Interviewer: The target is a DUF2188 domain-containing protein from Spirochaetia: MSYTIWRVGQDGESFQLSNMGSTANKERAMEKVRNLNERLHQSEPNTTDRFVVRDASGKEMKPGA

The starting nanobody is: QVQLVETGGGLVQPGGSLRLSCTASGFTIELSLMNWVRQAPGKGLEWLSLINALSESTSYADSVKGRFTISRDNAKNTLYLQMNSLQPDDTAVYFCARSWNSGNPGGLLSRFHWGQGTQVTVSS

The two are predicted to dock like this:
Amino acid sequence: MSYTIWRVGQDGESFQLSNMGSTANKERAMEKVRNLNERLHQSEPNTTDRFVVRDASGKEMKPGA
Amino acid sequence: QVQLVETGGGLVQPGGSLRLSCTASGFTIELSLMNWVRQAPGKGLEWLSLINALSESTSYADSVKGRFTISRDNAKNTLYLQMNSLQPDDTAVYFCARSWNSGNPGGLLSRFHWGQGTQVTVSS
């Protein structure tokens, strides 16, 4: 079980936050992403970019799912 | 509006040093994948270095490894390139750029936001 954190742009482009590594704890990863998105929208209020959690297959995790 | 402004270029003798700066507005450098690239007269773009978002993790092209250092000051929203041991072949316009290519260590395969560039001339 491996979850990673990514920034995703408008055109489907993305990059991994490699310093965050990977984690087996999905809920911890989702909490970090929630905090990163809050910070992102405070500093870049007009952006449509977002931070997301992906599993090992590249599937984006949804809150509460 | 996204803007990048490079400064610090100039004329320097071989063996000299320069520090380039790139100040960003409209986005946060710490949350972005940031690069330095250059274009020598009559040549294509050459990727030089990147610094990863939210980290001090960096990558360099072989041509500048050991001589150039990328860094950033998150409080000033500013990217730096320290260039040491400069040689005439380093003469170019230097650009900072935001990229989106997490699958390529160079970070140059995606559309960039570019600055206007700063000229570096290394001549005796």

Designer: All the structures and binding effects we discuss are predicted by computer rather than measured in a laboratory.

Interviewer: Numbering each chain sequentially, what does L31Y do in the binder's CDR1?

Designer: L31 rests against target L40 and F51 and makes a backbone hydrogen bond to target R7. With tyrosine, predicted binding is weaker, and no reliable pose emerges. Its polar hydroxyl may suit this hydrophobic patch poorly.

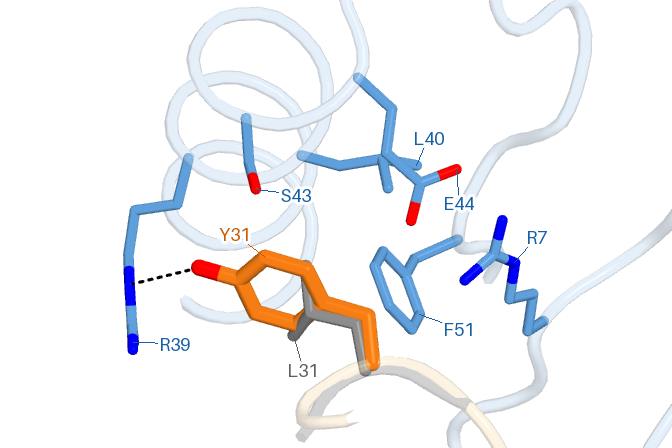
L31Y is shown with the old side chain gray, the new one orange, and target R7, L40 and F51 blue. Only one of the repeated predictions is pictured each time, with dashes for its possible hydrogen bonds; the text goes by what most predictions agree on, which may be fewer bonds.

Interviewer: What about L54Y+W100L?

Designer: In CDR2, L54 contacts target L17 and forms a backbone hydrogen bond to target N19. In CDR3, W100 spreads across target R7, V8, G9, E13, F15 and D49. The mutant underperforms in silico and cannot be placed with confidence. Leucine probably cannot cover the surface that tryptophan does, but either substitution could be responsible.

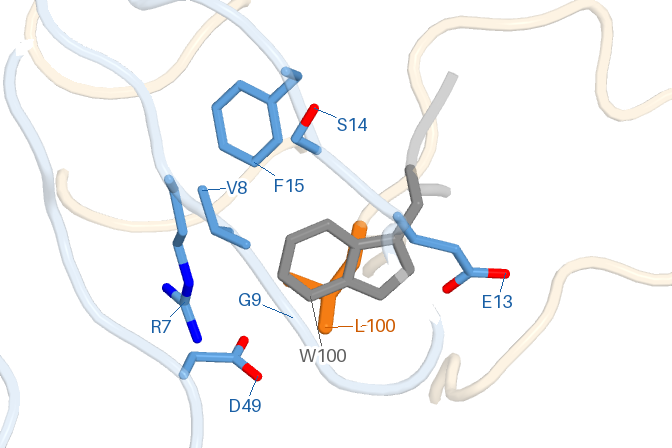
W100L is shown with target R7, V8, G9, E13, F15 and D49.

Interviewer: How does L31S+S102V fare?

Designer: It replaces the leucine lying on target L40 and F51, and a CDR3 serine that grazes target F15. Predicted binding is greatly reduced, with no dependable pose. Small, polar serine likely gives up the hydrophobic contact at binder position 31, though S102V may contribute.

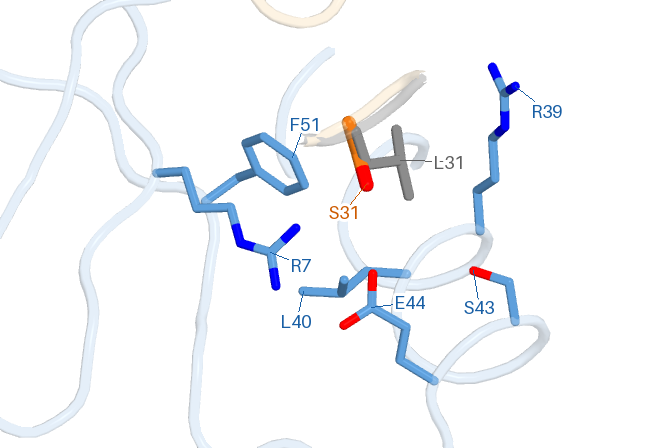
L31S is laid onto the earlier design's pose, near target R7, L40 and F51.

Interviewer: And A53H, in CDR2?

Designer: The alanine's methyl group meets the ring of target F15. This mutant underperforms badly in silico. Its placement is uncertain, so I can only infer that histidine is too bulky or polar for the spot.

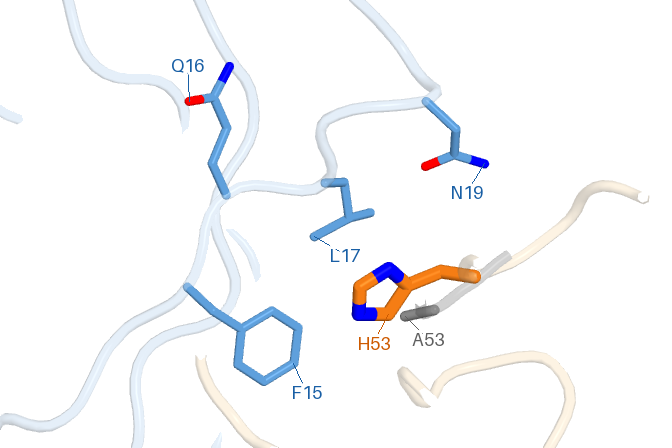
A53H appears beside target F15, Q16, L17 and N19.

Interviewer: What does A53Q do to that same contact with target F15?

Designer: Predicted binding is weaker than the current lead's, again without a trustworthy pose. Both replacements are larger and more polar than alanine, suggesting a preference for a small, nonpolar side chain.

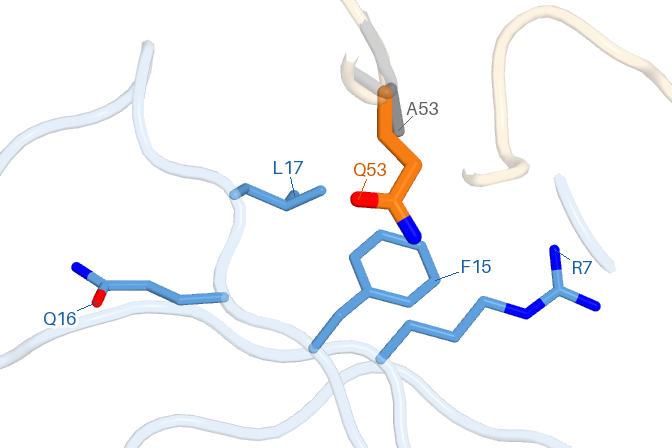
A53Q is laid onto the earlier design's pose, with target R7, F15, Q16 and L17.

Interviewer: What happens with L54P?

Designer: L54 offers its side chain to target L17 and has a backbone hydrogen bond with target N19. Proline reduces predicted binding and leaves the pose unresolved. It has less reach and restricts the backbone, which could disturb both interactions.

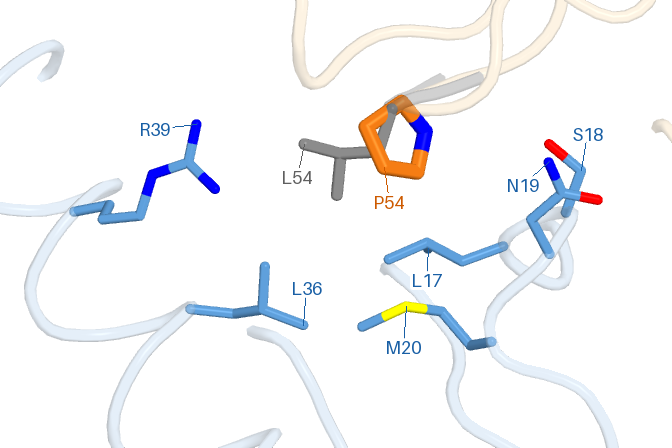
L54P is shown among target L17, N19, M20 and L36.

Interviewer: How about T28I, in CDR1?

Designer: T28 hydrogen-bonds to target S43 and has a backbone hydrogen bond to target E44. The mutant underperforms in silico, and its contacts cannot be assigned reliably. A larger, wholly hydrophobic side chain may be a poor match for these polar neighbors.

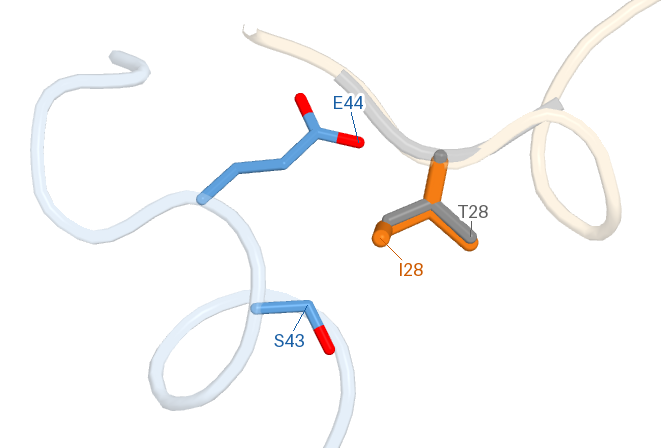
T28I appears with target S43 and E44.

Interviewer: What comes of L33M?

Designer: This CDR1 leucine leans on target F15. Predicted binding is weaker with methionine, and there is no convincing pose. Both are hydrophobic, so leucine's branched, less flexible shape may be what matters.

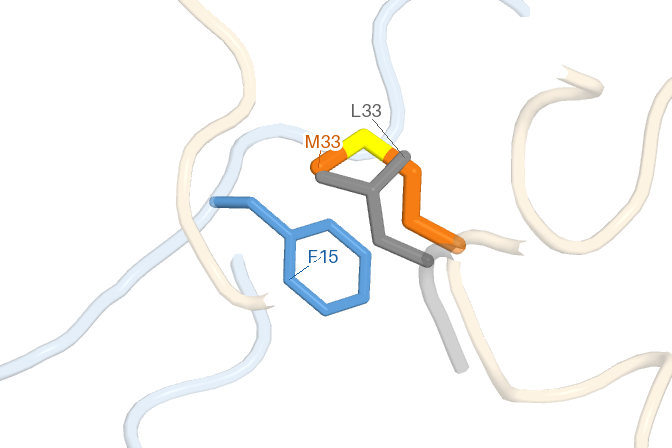
L33M is shown next to target F15.

Interviewer: And E30K?

Designer: E30, also in CDR1, forms a salt bridge with target R39. Predicted binding is far weaker. No bound arrangement is well supported, but lysine would plausibly turn an attraction into repulsion between positive charges.

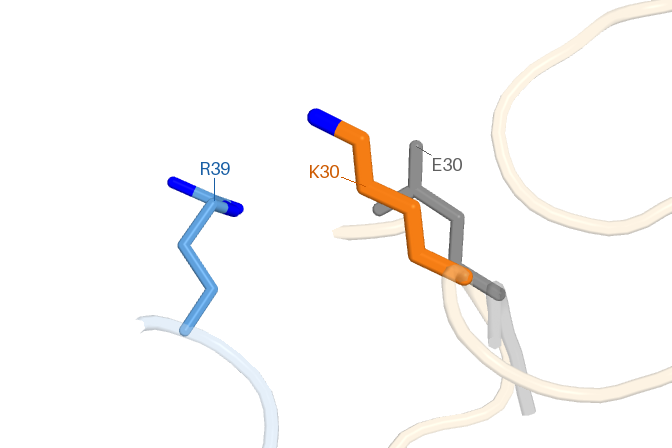
E30K is shown with target R39.

Interviewer: What does S99L do in CDR3?

Designer: S99 only brushes target F15. With leucine, predicted binding is reduced and the pose is uncertain. So faint a contact explains little, though the extra bulk might disturb the loop beside binder W100.

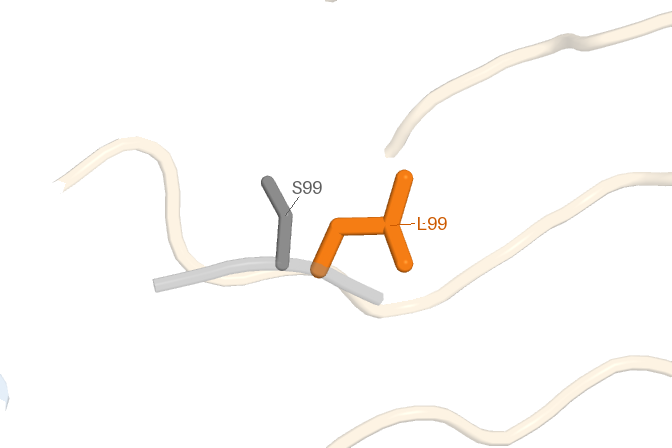
S99L is shown with no target residue close enough to draw.

Interviewer: How does L31F+S110G compare?

Designer: L31 sits on target L40 and F51, while S110 in CDR3 has no lasting target contact. Predicted binding is essentially unchanged, so neither substitution is kept. F31 preserves leucine's contacts and adds target R39, and G110 skims target E13. Binder L54 reaches target F51, while W100 gains a hydrogen bond to target D49 but loses contact with target R7, G9 and F15. The gains and losses may cancel. A nonpolar ring seems tolerable at position 31, at least in this pairing.

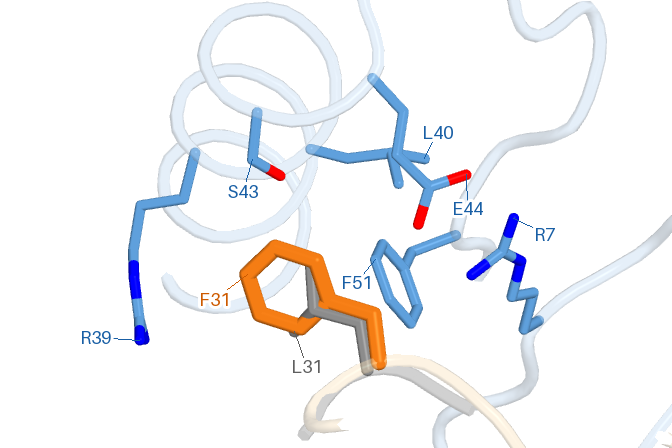
L31F appears among target R7, R39, L40 and F51.

Interviewer: What about S99T, at the serine that brushes target F15?

Designer: It performs about as well as the current lead in silico and is not carried forward. Threonine keeps that faint contact. Binder L54 picks up target L36, and W100 adds hydrogen bonds to target D49 and, backbone to backbone, S14. However, W100 loses target R7 and G9, and T28 loses its backbone bond to target E44, apparently an even trade.

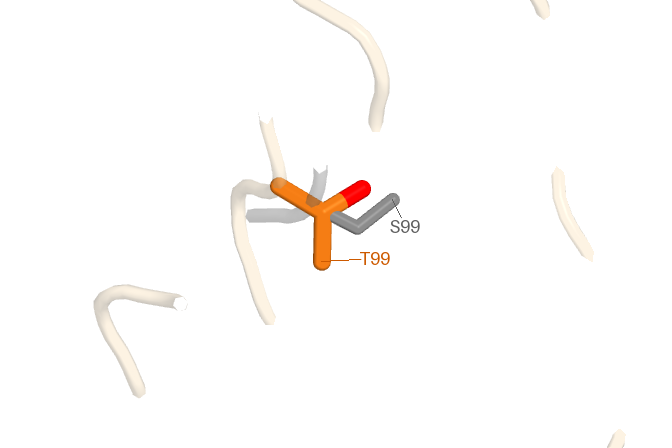
S99T is shown without any target residue in drawing range.

Interviewer: What happens with L109F?

Designer: L109 lies in CDR3 and makes no consistent contact with the target. The mutant outperforms the starting design in silico and becomes the current lead. F109 has no consistent target contact either, so its contacts do not explain the gain. An effect on loop shape is one possibility.

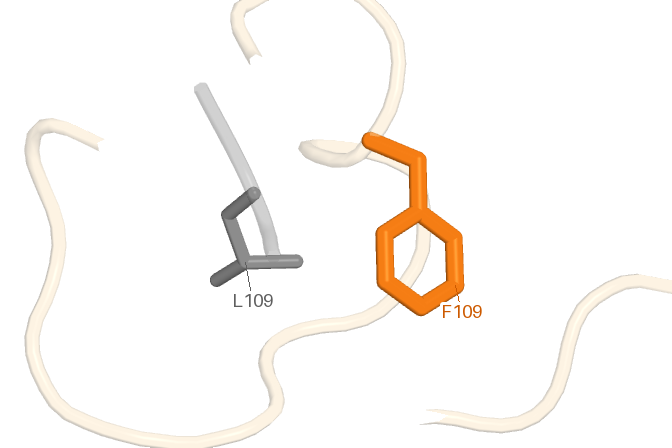
L109F is shown with the old binder laid onto the new pose and no target residue near enough to draw.

Interviewer: With L109F in place, what does L54G do?

Designer: In the current lead, L54 nestles against target L17 and L36 and keeps its backbone bond to target N19. Predicted binding is sharply reduced, and no clear pose remains. Glycine removes the hydrophobic side chain and may also loosen the loop.

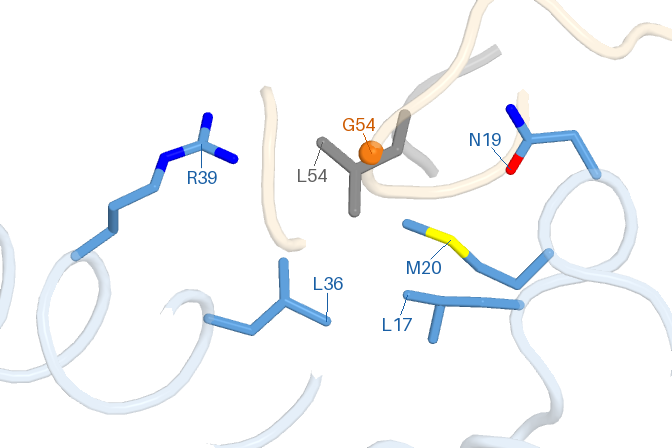
L54G appears with target L17, N19, M20 and L36.

Interviewer: And L54F, at that same leucine beside target L17 and L36?

Designer: It underperforms the current lead in silico. Phenylalanine touches target L17, M20, L36 and R39, but the backbone hydrogen bond to target N19 disappears. The ring may displace the backbone, costing more than the added contacts return.

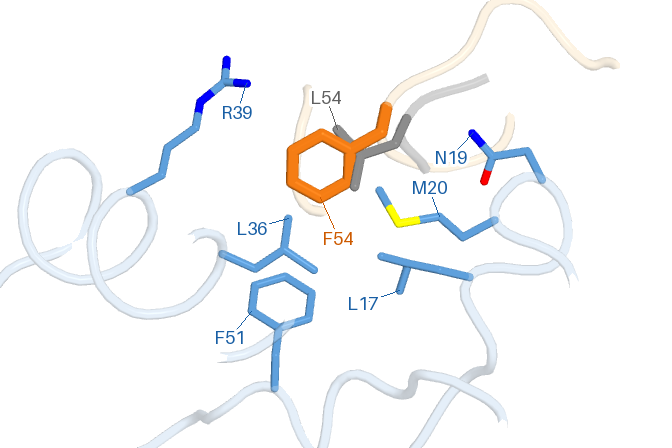
L54F is shown among target L17, N19, M20, L36 and R39.

Interviewer: How does R98L fare?

Designer: R98, in CDR3, holds its positive charge close to that of target R7. Predicted binding is weaker with leucine. L98 makes no persistent target contact, and binder W100 loses its contact with target V8. The arginine may help position the loop, outweighing the apparent repulsion.

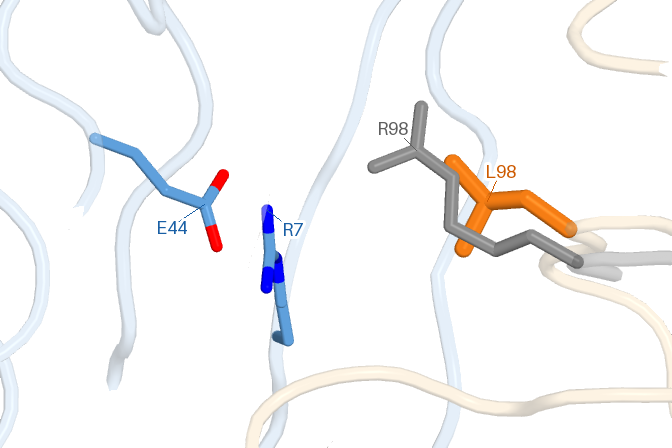
R98L is shown with target R7 and E44.

Interviewer: What about R111K?

Designer: In the current lead, this CDR3 arginine lies against target E13 and forms a salt bridge with it. Predicted binding is improved, so R111K joins L109F. Lysine still touches target E13, but without the salt bridge. The contacts offer no clear reason for the gain, though the slimmer side chain might fit more easily.

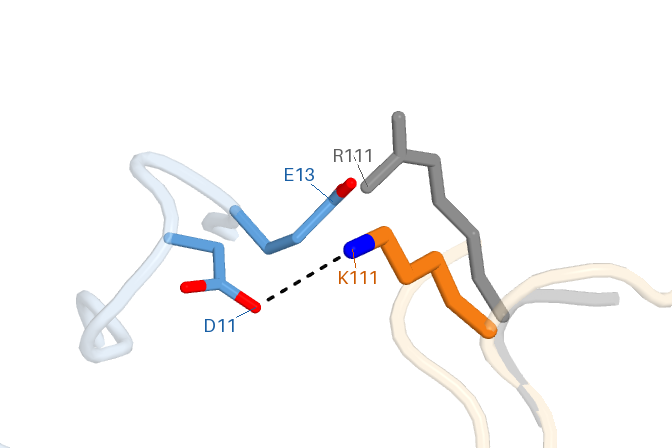
R111K appears beside target D11 and E13.

Interviewer: And T28S+N52E?

Designer: T28 hydrogen-bonds to target S43 and meets target E44 through both close contact and a backbone hydrogen bond. N52, in CDR2, just reaches target S18. The mutant outperforms the current lead in silico, and both substitutions are kept. S28 retains the interactions with target E44 but loses the bond to target S43, while E52 still only grazes target S18. These contacts do not account for the gain, and neither substitution can be credited alone.

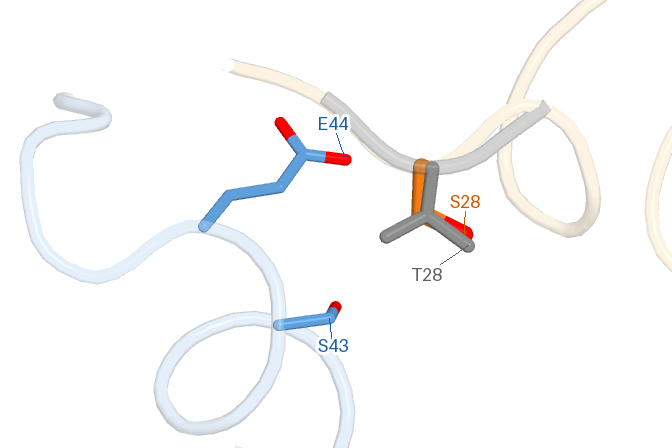
T28S is shown with target S43 and E44.

Interviewer: Which design comes out best overall?

Designer: The one carrying T28S+N52E+L109F+R111K. Its predicted binding is far stronger than the starting design's, and its interface is modelled with moderate confidence.

Its sequence is: QVQLVETGGGLVQPGGSLRLSCTASGFSIELSLMNWVRQAPGKGLEWLSLIEALSESTSYADSVKGRFTISRDNAKNTLYLQMNSLQPDDTAVYFCARSWNSGNPGGLFSKFHWGQGTQVTVSS

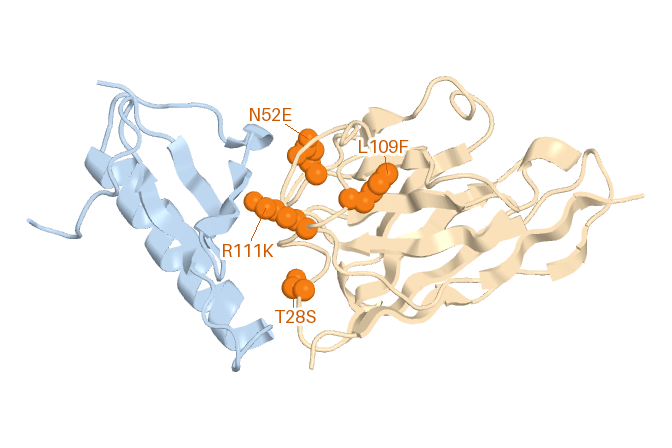
The whole final complex shows the target in pale blue and the binder in pale orange, with side chains that differ from the start as orange spheres.

Interviewer: So what does this target want from a binder?

Designer: The predictions favor closely fitted hydrophobic side chains. That means leucine at binder position 31 against target L40 and F51, with phenylalanine a possible alternative, and leucine at 54 against target L17 and L36, preserving the backbone bond to target N19. Target F15 is best served by leucine at binder position 33 and a small alanine at 53. Binder W100 supplies broad coverage of the target's strands, although its contribution is never isolated.

Around these, the predictions favor a negative charge at binder position 30 facing target R39, a small polar residue at 28 beside target E44, and arginine at 98 despite the like charge nearby. They also favor F109, K111 and the S28 and E52 pair in the binder, for reasons the contacts leave open. They argue against a positive charge at 30, polar side chains at 31, larger polar ones at 53, bulky hydrophobic ones at 28 or 99, and glycine, proline or an aromatic ring at 54.